Mutating an antibody Fv against an archaeal rubredoxin-like domain-containing protein

Target, a rubredoxin-like domain-containing protein from Archaea: MIECVICGWEGEEKDLIMVPTCPDCTTGHLKLFRMIFRKDGTLECPKCSWRGPKEDAVWEPECPKCGSPYLREKQVQK

Starting Fv, with heavy chain (HC) and light chain (LC) each numbered sequentially: VH: QVQLVQSGAEVKKPGSSVKVSCKASGGSFRHYAISWVRQAPGQGLEWMGGILAAYGTVNYAQKFQGRVTITADESTSTAYMELSSLRSEDTAVYYCARGQGYRPTFAFWGQGTLVTVSS VL: DIQMTQSPSSLSASVGDRVTITCRASQSVLGLLNWYQQKPGKAPKLLIYAASQLLSGVPSRFSGSGSGTDFTLTISSLQPEDFATYYCQQSRNSLATFGQGTKVEIK

A model of the two together, with the target as the first chain:
Amino acid sequence: MIECVICGWEGEEKDLIMVPTCPDCTTGHLKLFRMIFRKDGTLECPKCSWRGPKEDAVWEPECPKCGSPYLREKQVQK
Amino acid sequence: QVQLVQSGAEVKKPGSSVKVSCKASGGSFRHYAISWVRQAPGQGLEWMGGILAAYGTVNYAQKFQGRVTITADESTSTAYMELSSLRSEDTAVYYCARGQGYRPTFAFWGQGTLVTVSS
Amino acid sequence: DIQMTQSPSSLSASVGDRVTITCRASQSVLGLLNWYQQKPGKAPKLLIYAASQLLSGVPSRFSGSGSGTDFTLTISSLQPEDFATYYCQQSRNSLATFGQGTKVEIK
């Protein structure tokens, strides 16, 4: 069981979304921005102007409801 | 295009140390984790440790704690791995690999450095 | 530490076969699971990251699936160049643990 600490969403790992984030801004856990998807298939960071292919981005699991990366594991009593 | 070039093969005696270099080119250096992964003959991949130069963050696998030292030089975009107190079981190919930012997802690998430890 | 266990450790298959390799983590990896291909004398090559994201230039016959602790690499129709050793690897934390490998051999 996974819980989003921001919006309270609860669900399973299969329900998480994988979101590309800027490697320059996300280093050190600063993953606050959705990337701009450019027409040529590359990504652009709206904060620091990093550009690159999607495979060079940091892919982060995020809450499917609010997009927050602030997730925790929650034990569920059987 | 990101490229990782490692120093050449080494032959070492037991009890000595080896230092392998990994020069990165074609991209940013300081915000990308560089890891060291070794592979003994006929064996699987074994992560040894990694460094994130932007913050000086170094992590070591417990098996190598105390024997491995990983450093980086931002001015030359080069990471180093030094393994001390070598034994014959340390004979392996040593790879450097670059992550996706801080995350150890390795899209780019060096060519590997064979280190042979023999008496 | 997150331990990764692959199954099987080796398999024999013919060109055209569907090949399935599984990987189990000792704890959840939040979909942060990578697959590598390695041929003798070569560095590993990343095929799939984030469980199912195909690296640019990797043939579409490769696919990844799974979540939590259980992940699968599938080769839909095995080609001669696919005979290699395959590794899973978690990237949830900095310790980058690899599975022990699965050798895919020609039958």

All structures and outcomes described here were computed, not measured.

1. The first step combined HC R98K and HC Q100F, both in CDR-H3, and came out behind the starting design in the prediction. HC Arg98 had only grazed target Asp56, while HC Gln100 had hydrogen-bonded to the backbone of target Glu55 and rested against Ala57. The variant could not be placed reliably on the target, so its contacts were unknown. A phenylalanine side chain cannot form that hydrogen bond, but either mutation could have been responsible.

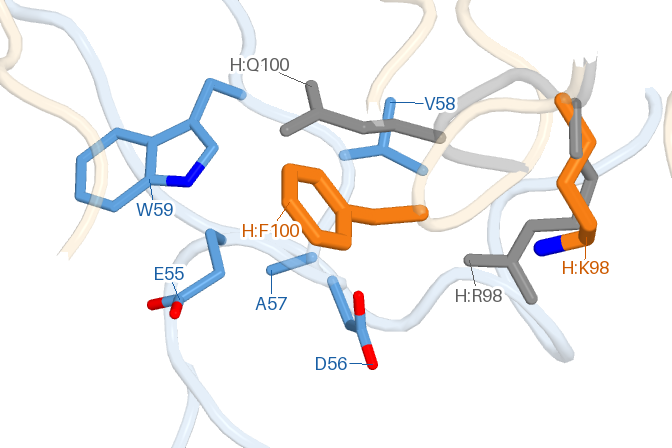
HC Q100F and HC R98K are overlaid on the earlier design's pose, with old side chains in gray, new ones in orange and target Glu55 through Trp59 in blue. Each close-up shows one of several predicted models, with close polar atoms joined by dashes; the text follows the consensus of the predictions, so the two can differ.

2. The framework mutation LC Y49F was predicted to stabilize the complex and was kept. Both rings packed against target Glu55 and Trp59, so the contacts alone did not explain the gain. The tyrosine hydroxyl had no hydrogen-bond partner on the target, and removing it may have spared the cost of burying a polar group.

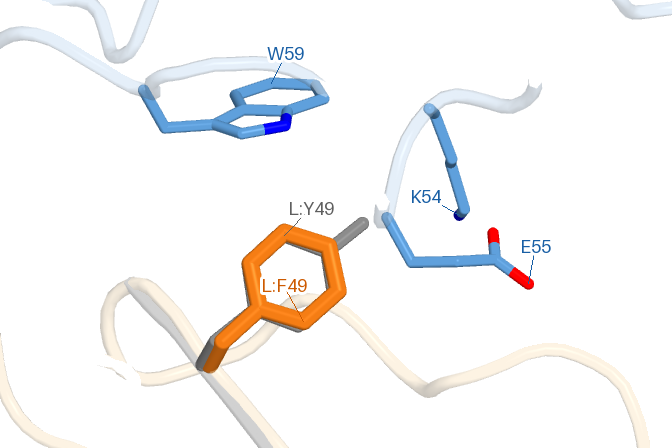
LC Y49F is shown with target Lys54, Glu55 and Trp59.

3. Together, HC H31R in CDR-H1 and HC G101Y in CDR-H3 were predicted to destabilize the complex, and both were dropped. HC Arg31 kept the histidine's packing against target Asp24 and added a salt bridge to it. HC Gly101 had lain just within reach of target Pro23 and Val58, but the tyrosine found no stable contact. Despite new contacts elsewhere, HC Tyr32 and HC Tyr55 lost their packing against target Pro23 and Thr27, and HC Gln100 lost its hydrogen bond. The bulky tyrosine may have displaced the loops, though it was never tested alone.

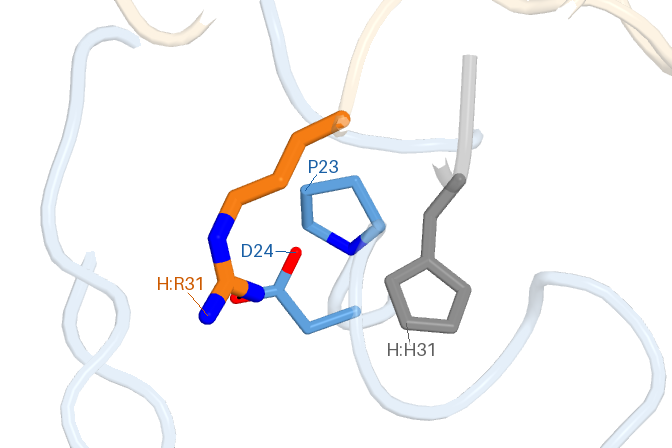
HC H31R is shown beside target Pro23 and Asp24.

4. HC A107S, in CDR-H3, left the prediction essentially unchanged and was not adopted. Alanine and serine alike only brushed target Glu55, so the added hydroxyl apparently found little to do. LC Gln53 lost contact with target Trp59 at no evident cost.

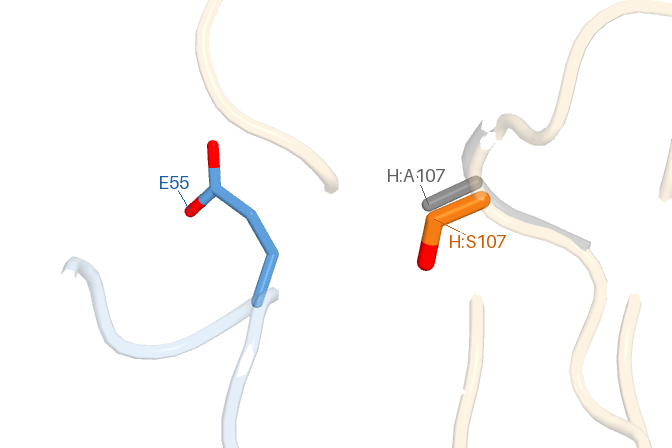
HC A107S is shown near target Glu55.

5. With LC G31L in CDR-L1, the design came out ahead in the prediction, and the mutation was carried forward alongside LC Y49F. The glycine had scarcely reached target Glu13 and Met18, whereas the leucine packed against Leu16 and Met18. Its neighbors adjusted: LC Leu32 gave up target Met18, and LC Ser67 replaced LC Leu30 against target Glu13. Covering these hydrophobic target residues with a nonpolar side chain probably supplied the gain.

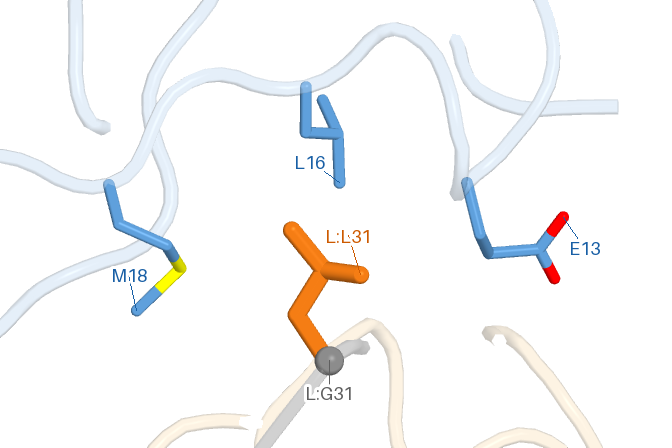
LC G31L is shown with target Glu13, Leu16 and Met18.

6. LC L55V, in CDR-L2, came out level with the best design so far in the prediction, so leucine stayed. Valine packed against target Glu55, where leucine had held no steady contact, and nearby LC residues picked up target Lys54. However, HC Tyr55 and HC Tyr102 lost packing against target Thr27 and Glu60, respectively, which may have cancelled the benefit.

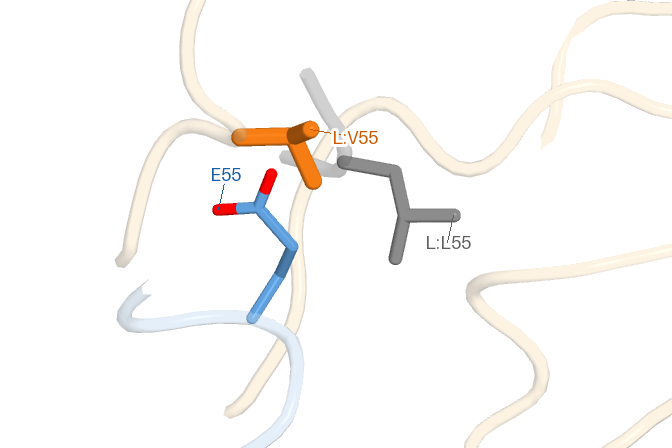
LC L55V is shown next to target Glu55.

7. The CDR-L1 mutation LC S28Y was predicted to destabilize the complex greatly and was discarded. Serine had hydrogen-bonded to target Glu13. Tyrosine instead lay against target Ile2 and Glu73, and LC Leu31 lost its packing against target Leu16. Although the backbone of LC Gly68 gained a hydrogen bond to target Glu13, a small polar side chain seemed to suit this site much better than a large ring.

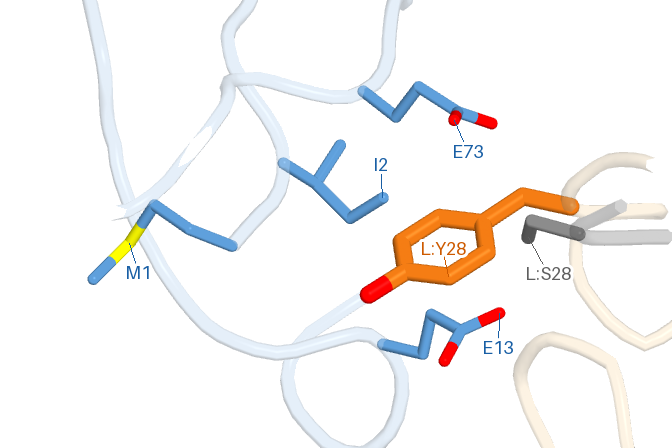
LC S28Y is shown among target Met1, Ile2, Glu13 and Glu73.

8. Pairing HC G101S in CDR-H3 with LC A50T in CDR-L2 put the design far behind in the prediction, and neither was kept. HC Ser101 lost the glycine's glancing approach to target Pro23 and Val58. LC Thr50 retained the alanine's contact with target Met18 and added Trp59. Other contacts appeared too, while HC Tyr102 stopped packing against target Glu60. These changes did not readily explain so large a loss, though either site may have had little room for a bigger residue.

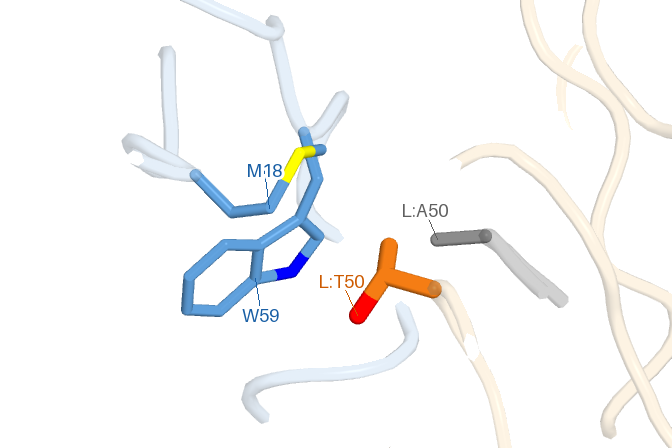
LC A50T is shown with target Met18 and Trp59.

9. LC F49W came out behind in the prediction, leaving phenylalanine at this framework position. Tryptophan still touched target Trp59 but no longer packed against Glu55. Taken with step 2, this suggested that the site preferred a plain phenyl ring to either a hydroxylated or a larger one.

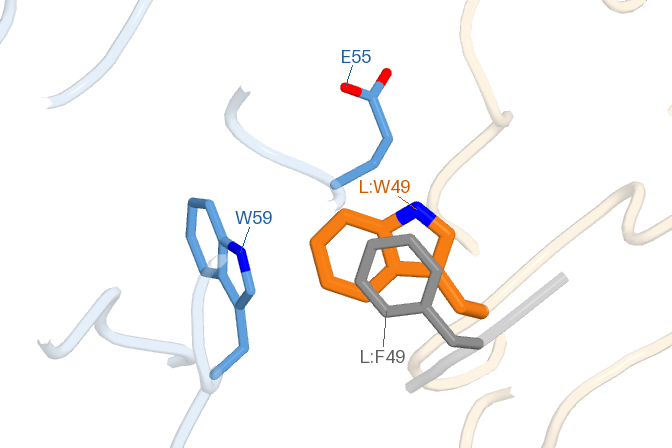
LC F49W is shown beside target Glu55 and Trp59.

10. A large destabilization was predicted for LC L30V in CDR-L1, which was rejected. Leucine had packed against target Leu16 and Pro61, whereas valine met only Glu13, and HC Tyr102 also lost contact with target Gly28. Shorter and branched closer to the backbone, valine probably could not reach the nonpolar surface that leucine had covered.

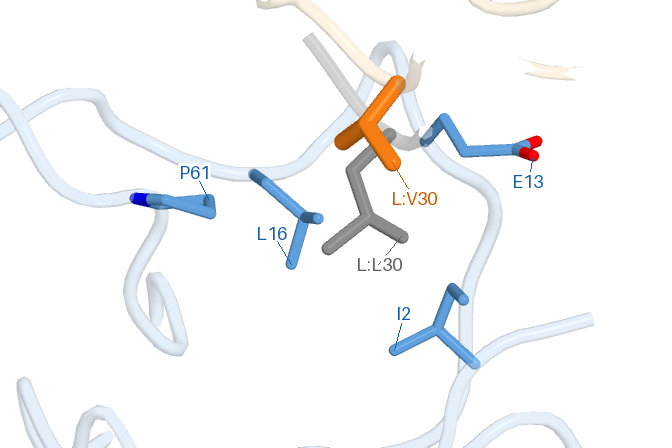
LC L30V is shown with target Ile2, Glu13, Leu16 and Pro61.

11. HC R103K, in CDR-H3, was predicted to destabilize the complex, so arginine remained. Lysine preserved the salt bridge to target Glu60 and even added packing against Val58 and Glu60, leaving the loss unexplained by the contacts. Arginine's broad, flat guanidinium group may simply have paired better with the carboxylate.

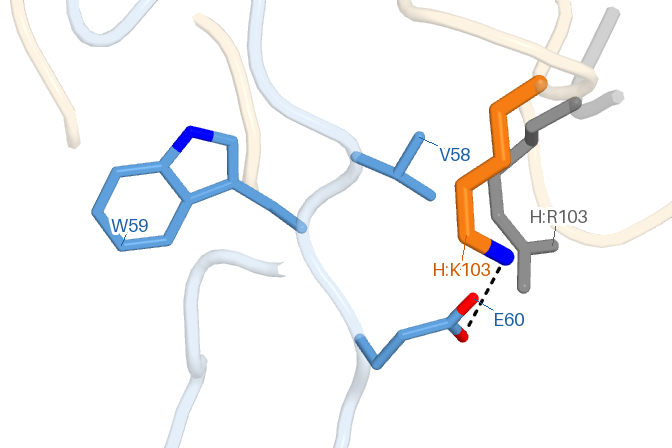
HC R103K is shown near target Val58, Trp59 and Glu60.

12. The CDR-H3 variant HC Y102S fell behind in the prediction and was set aside. Tyrosine had stretched across target Thr26, Thr27, Gly28, Val58 and Glu60, and had hydrogen-bonded to Glu60. Serine made no lasting contact. New packing by HC Gln100 and HC Phe108 apparently could not replace a ring that spanned a loop and a strand of the target.

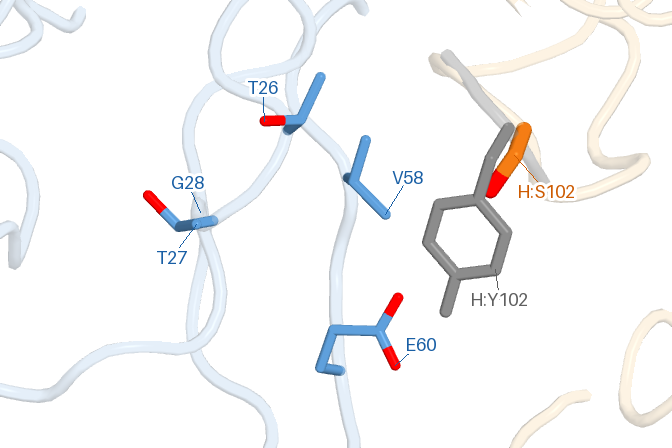
HC Y102S is shown with target Thr26, Thr27, Gly28, Val58 and Glu60.

13. HC Y32R in CDR-H1 and LC Q53E in CDR-L2 were jointly predicted to stabilize the complex, and both joined the best design so far. HC Tyr32 had packed against target Pro23 and hydrogen-bonded to Asp24. Arginine kept that packing, bonded to the backbone of Pro23 and formed a salt bridge with Asp24. LC Gln53 had by then no steady partner, whereas glutamate formed a salt bridge with target Lys54 and lay against Trp59. Matching opposite charges plausibly helped, but the share of each mutation could not be separated.

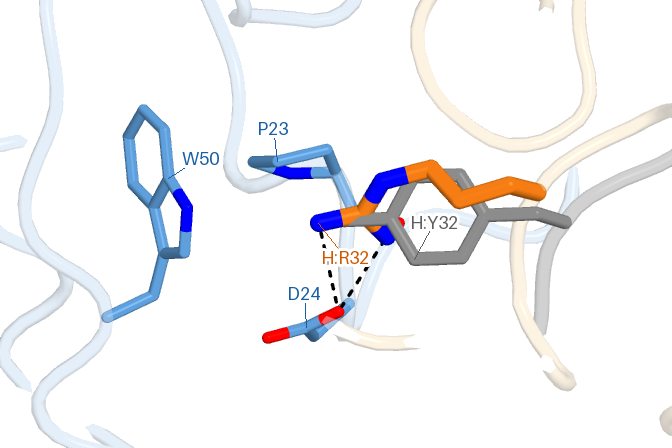
HC Y32R is shown with target Pro23, Asp24 and Trp50.

14. HC A33L, in CDR-H1, made no appreciable difference to the prediction and was not retained. Neither alanine nor leucine engaged the target consistently, so the extra hydrophobic bulk presumably had no target surface to cover.

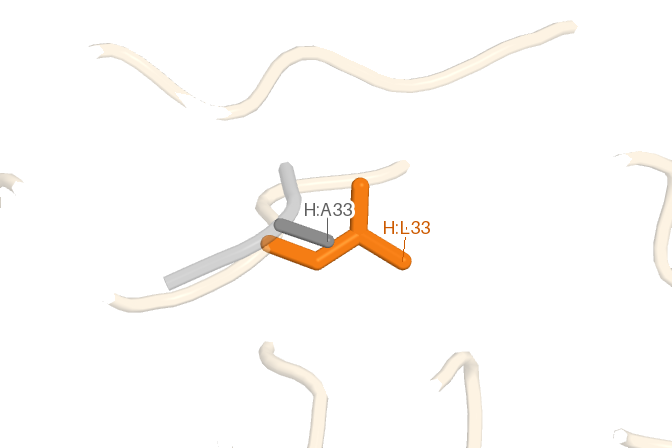
HC A33L is shown with no target residue close enough to be drawn.

15. For LC L54M in CDR-L2, the prediction was about even, and leucine was left in place. It had skimmed target Lys54 and Glu55, and methionine skimmed only Lys54. The side chain seemed too peripheral for this exchange to matter.

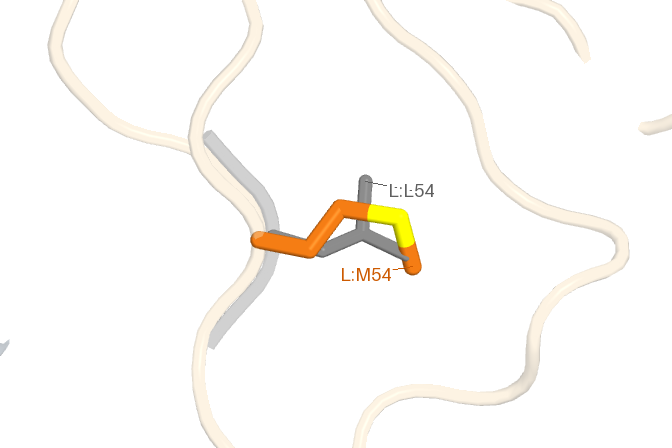
LC L54M is shown without target residues, none being near enough to draw.

16. LC L30F, in CDR-L1, came out behind in the prediction and was dropped. The ring lay against target Ile2, Glu13 and Glu73 instead of Leu16 and Pro61. Both a smaller and a larger residue had now lost these partners, suggesting that leucine's shape mattered as well as its hydrophobicity.

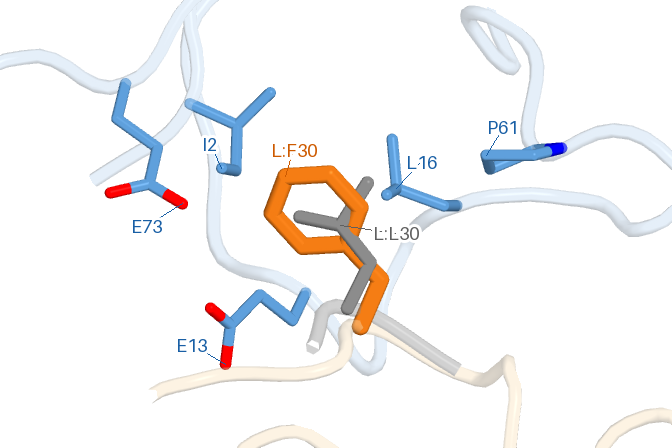
LC L30F is shown among target Ile2, Glu13, Leu16, Pro61 and Glu73.

17. The CDR-H3 mutation HC Q100P was predicted to destabilize the complex and was not kept. Proline packed against target Asp56 and Ala57 but could not donate glutamine's hydrogen bond to the Glu55 backbone. HC Arg32 gained a salt bridge with target Asp56 while losing its bond to the Pro23 backbone, and HC Tyr102 and LC Glu53 lost some packing. Both the missing donor and a reshaped loop may have contributed.

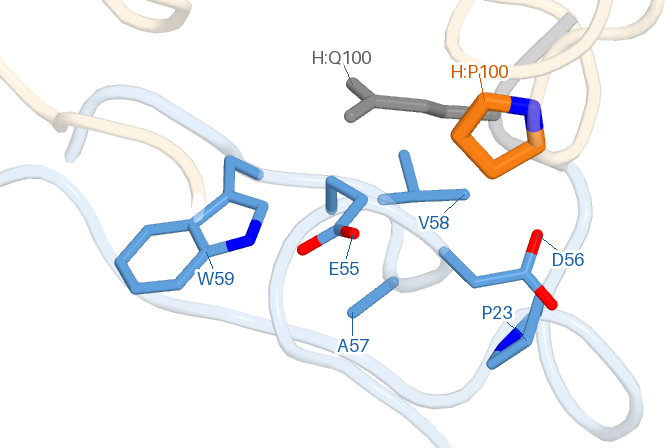
HC Q100P is shown with target Pro23 and Glu55 through Trp59.

18. Combining LC L30I in CDR-L1 with LC A50D in CDR-L2 left the design far behind in the prediction, and both were discarded. LC Leu30 had covered target Leu16 and Pro61, and LC Ala50 had touched target Met18. The variant's position on the target was too uncertain to assign contacts. Isoleucine's different branching, a charge beside the methionine, or both could have been the cause.

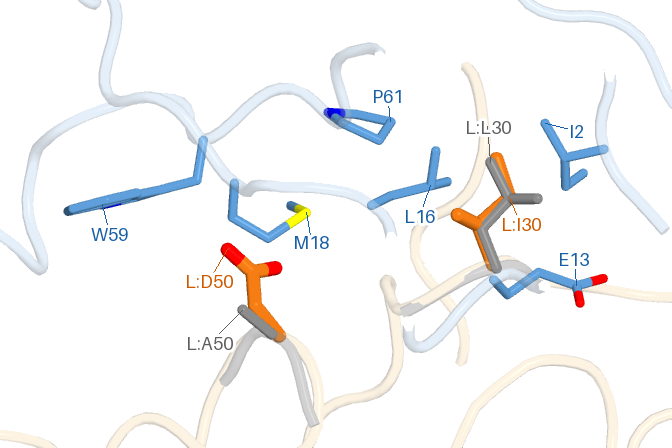
LC L30I and LC A50D are shown with target Ile2, Glu13, Leu16, Met18, Trp59 and Pro61.

The best design overall was that of step 13, carrying HC Y32R, LC G31L, LC Y49F and LC Q53E. It came out far ahead of the starting design in the prediction, and its interface was modelled with moderate confidence.

Final sequence: VH: QVQLVQSGAEVKKPGSSVKVSCKASGGSFRHRAISWVRQAPGQGLEWMGGILAAYGTVNYAQKFQGRVTITADESTSTAYMELSSLRSEDTAVYYCARGQGYRPTFAFWGQGTLVTVSS VL: DIQMTQSPSSLSASVGDRVTITCRASQSVLLLLNWYQQKPGKAPKLLIFAASELLSGVPSRFSGSGSGTDFTLTISSLQPEDFATYYCQQSRNSLATFGQGTKVEIK

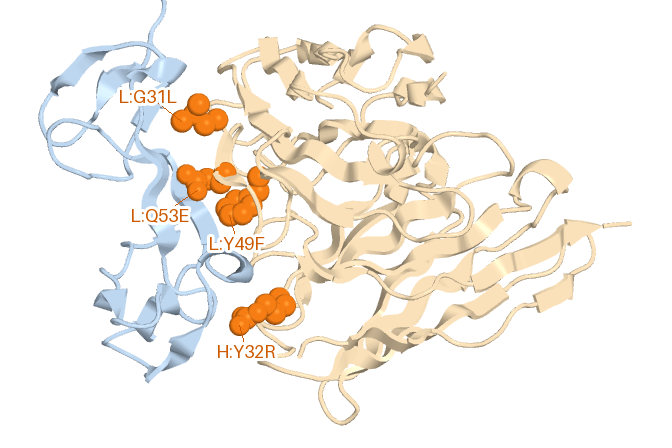
The final complex is shown with the target in pale blue, the binder in pale orange and the side chains that differ from the start as orange spheres.

Against this target, the predictions favored closely fitted nonpolar side chains on the light chain: LC Leu30 and LC Leu31 over target Leu16, Met18 and Pro61, and LC Phe49 against target Glu55 and Trp59. On the heavy chain, they favored the aromatic HC Tyr102 between the target's Thr26 to Gly28 loop and Glu60, with arginine rather than lysine at HC 103. Hydrogen-bond donors were preferred at LC Ser28, facing target Glu13, and HC Gln100, facing the target's Glu55 backbone. HC Arg32 and LC Glu53, opposite target Asp24 and Lys54, were favored as a pair.

The predictions disfavored valine or phenylalanine at LC 30, tyrosine at LC 28, tryptophan at LC 49, proline at HC 100 and serine at HC 102. Enlarging HC Gly101 or LC Ala50 also accompanied losses, though only in paired mutations, while changes at the fringe of the interface brought no predicted benefit.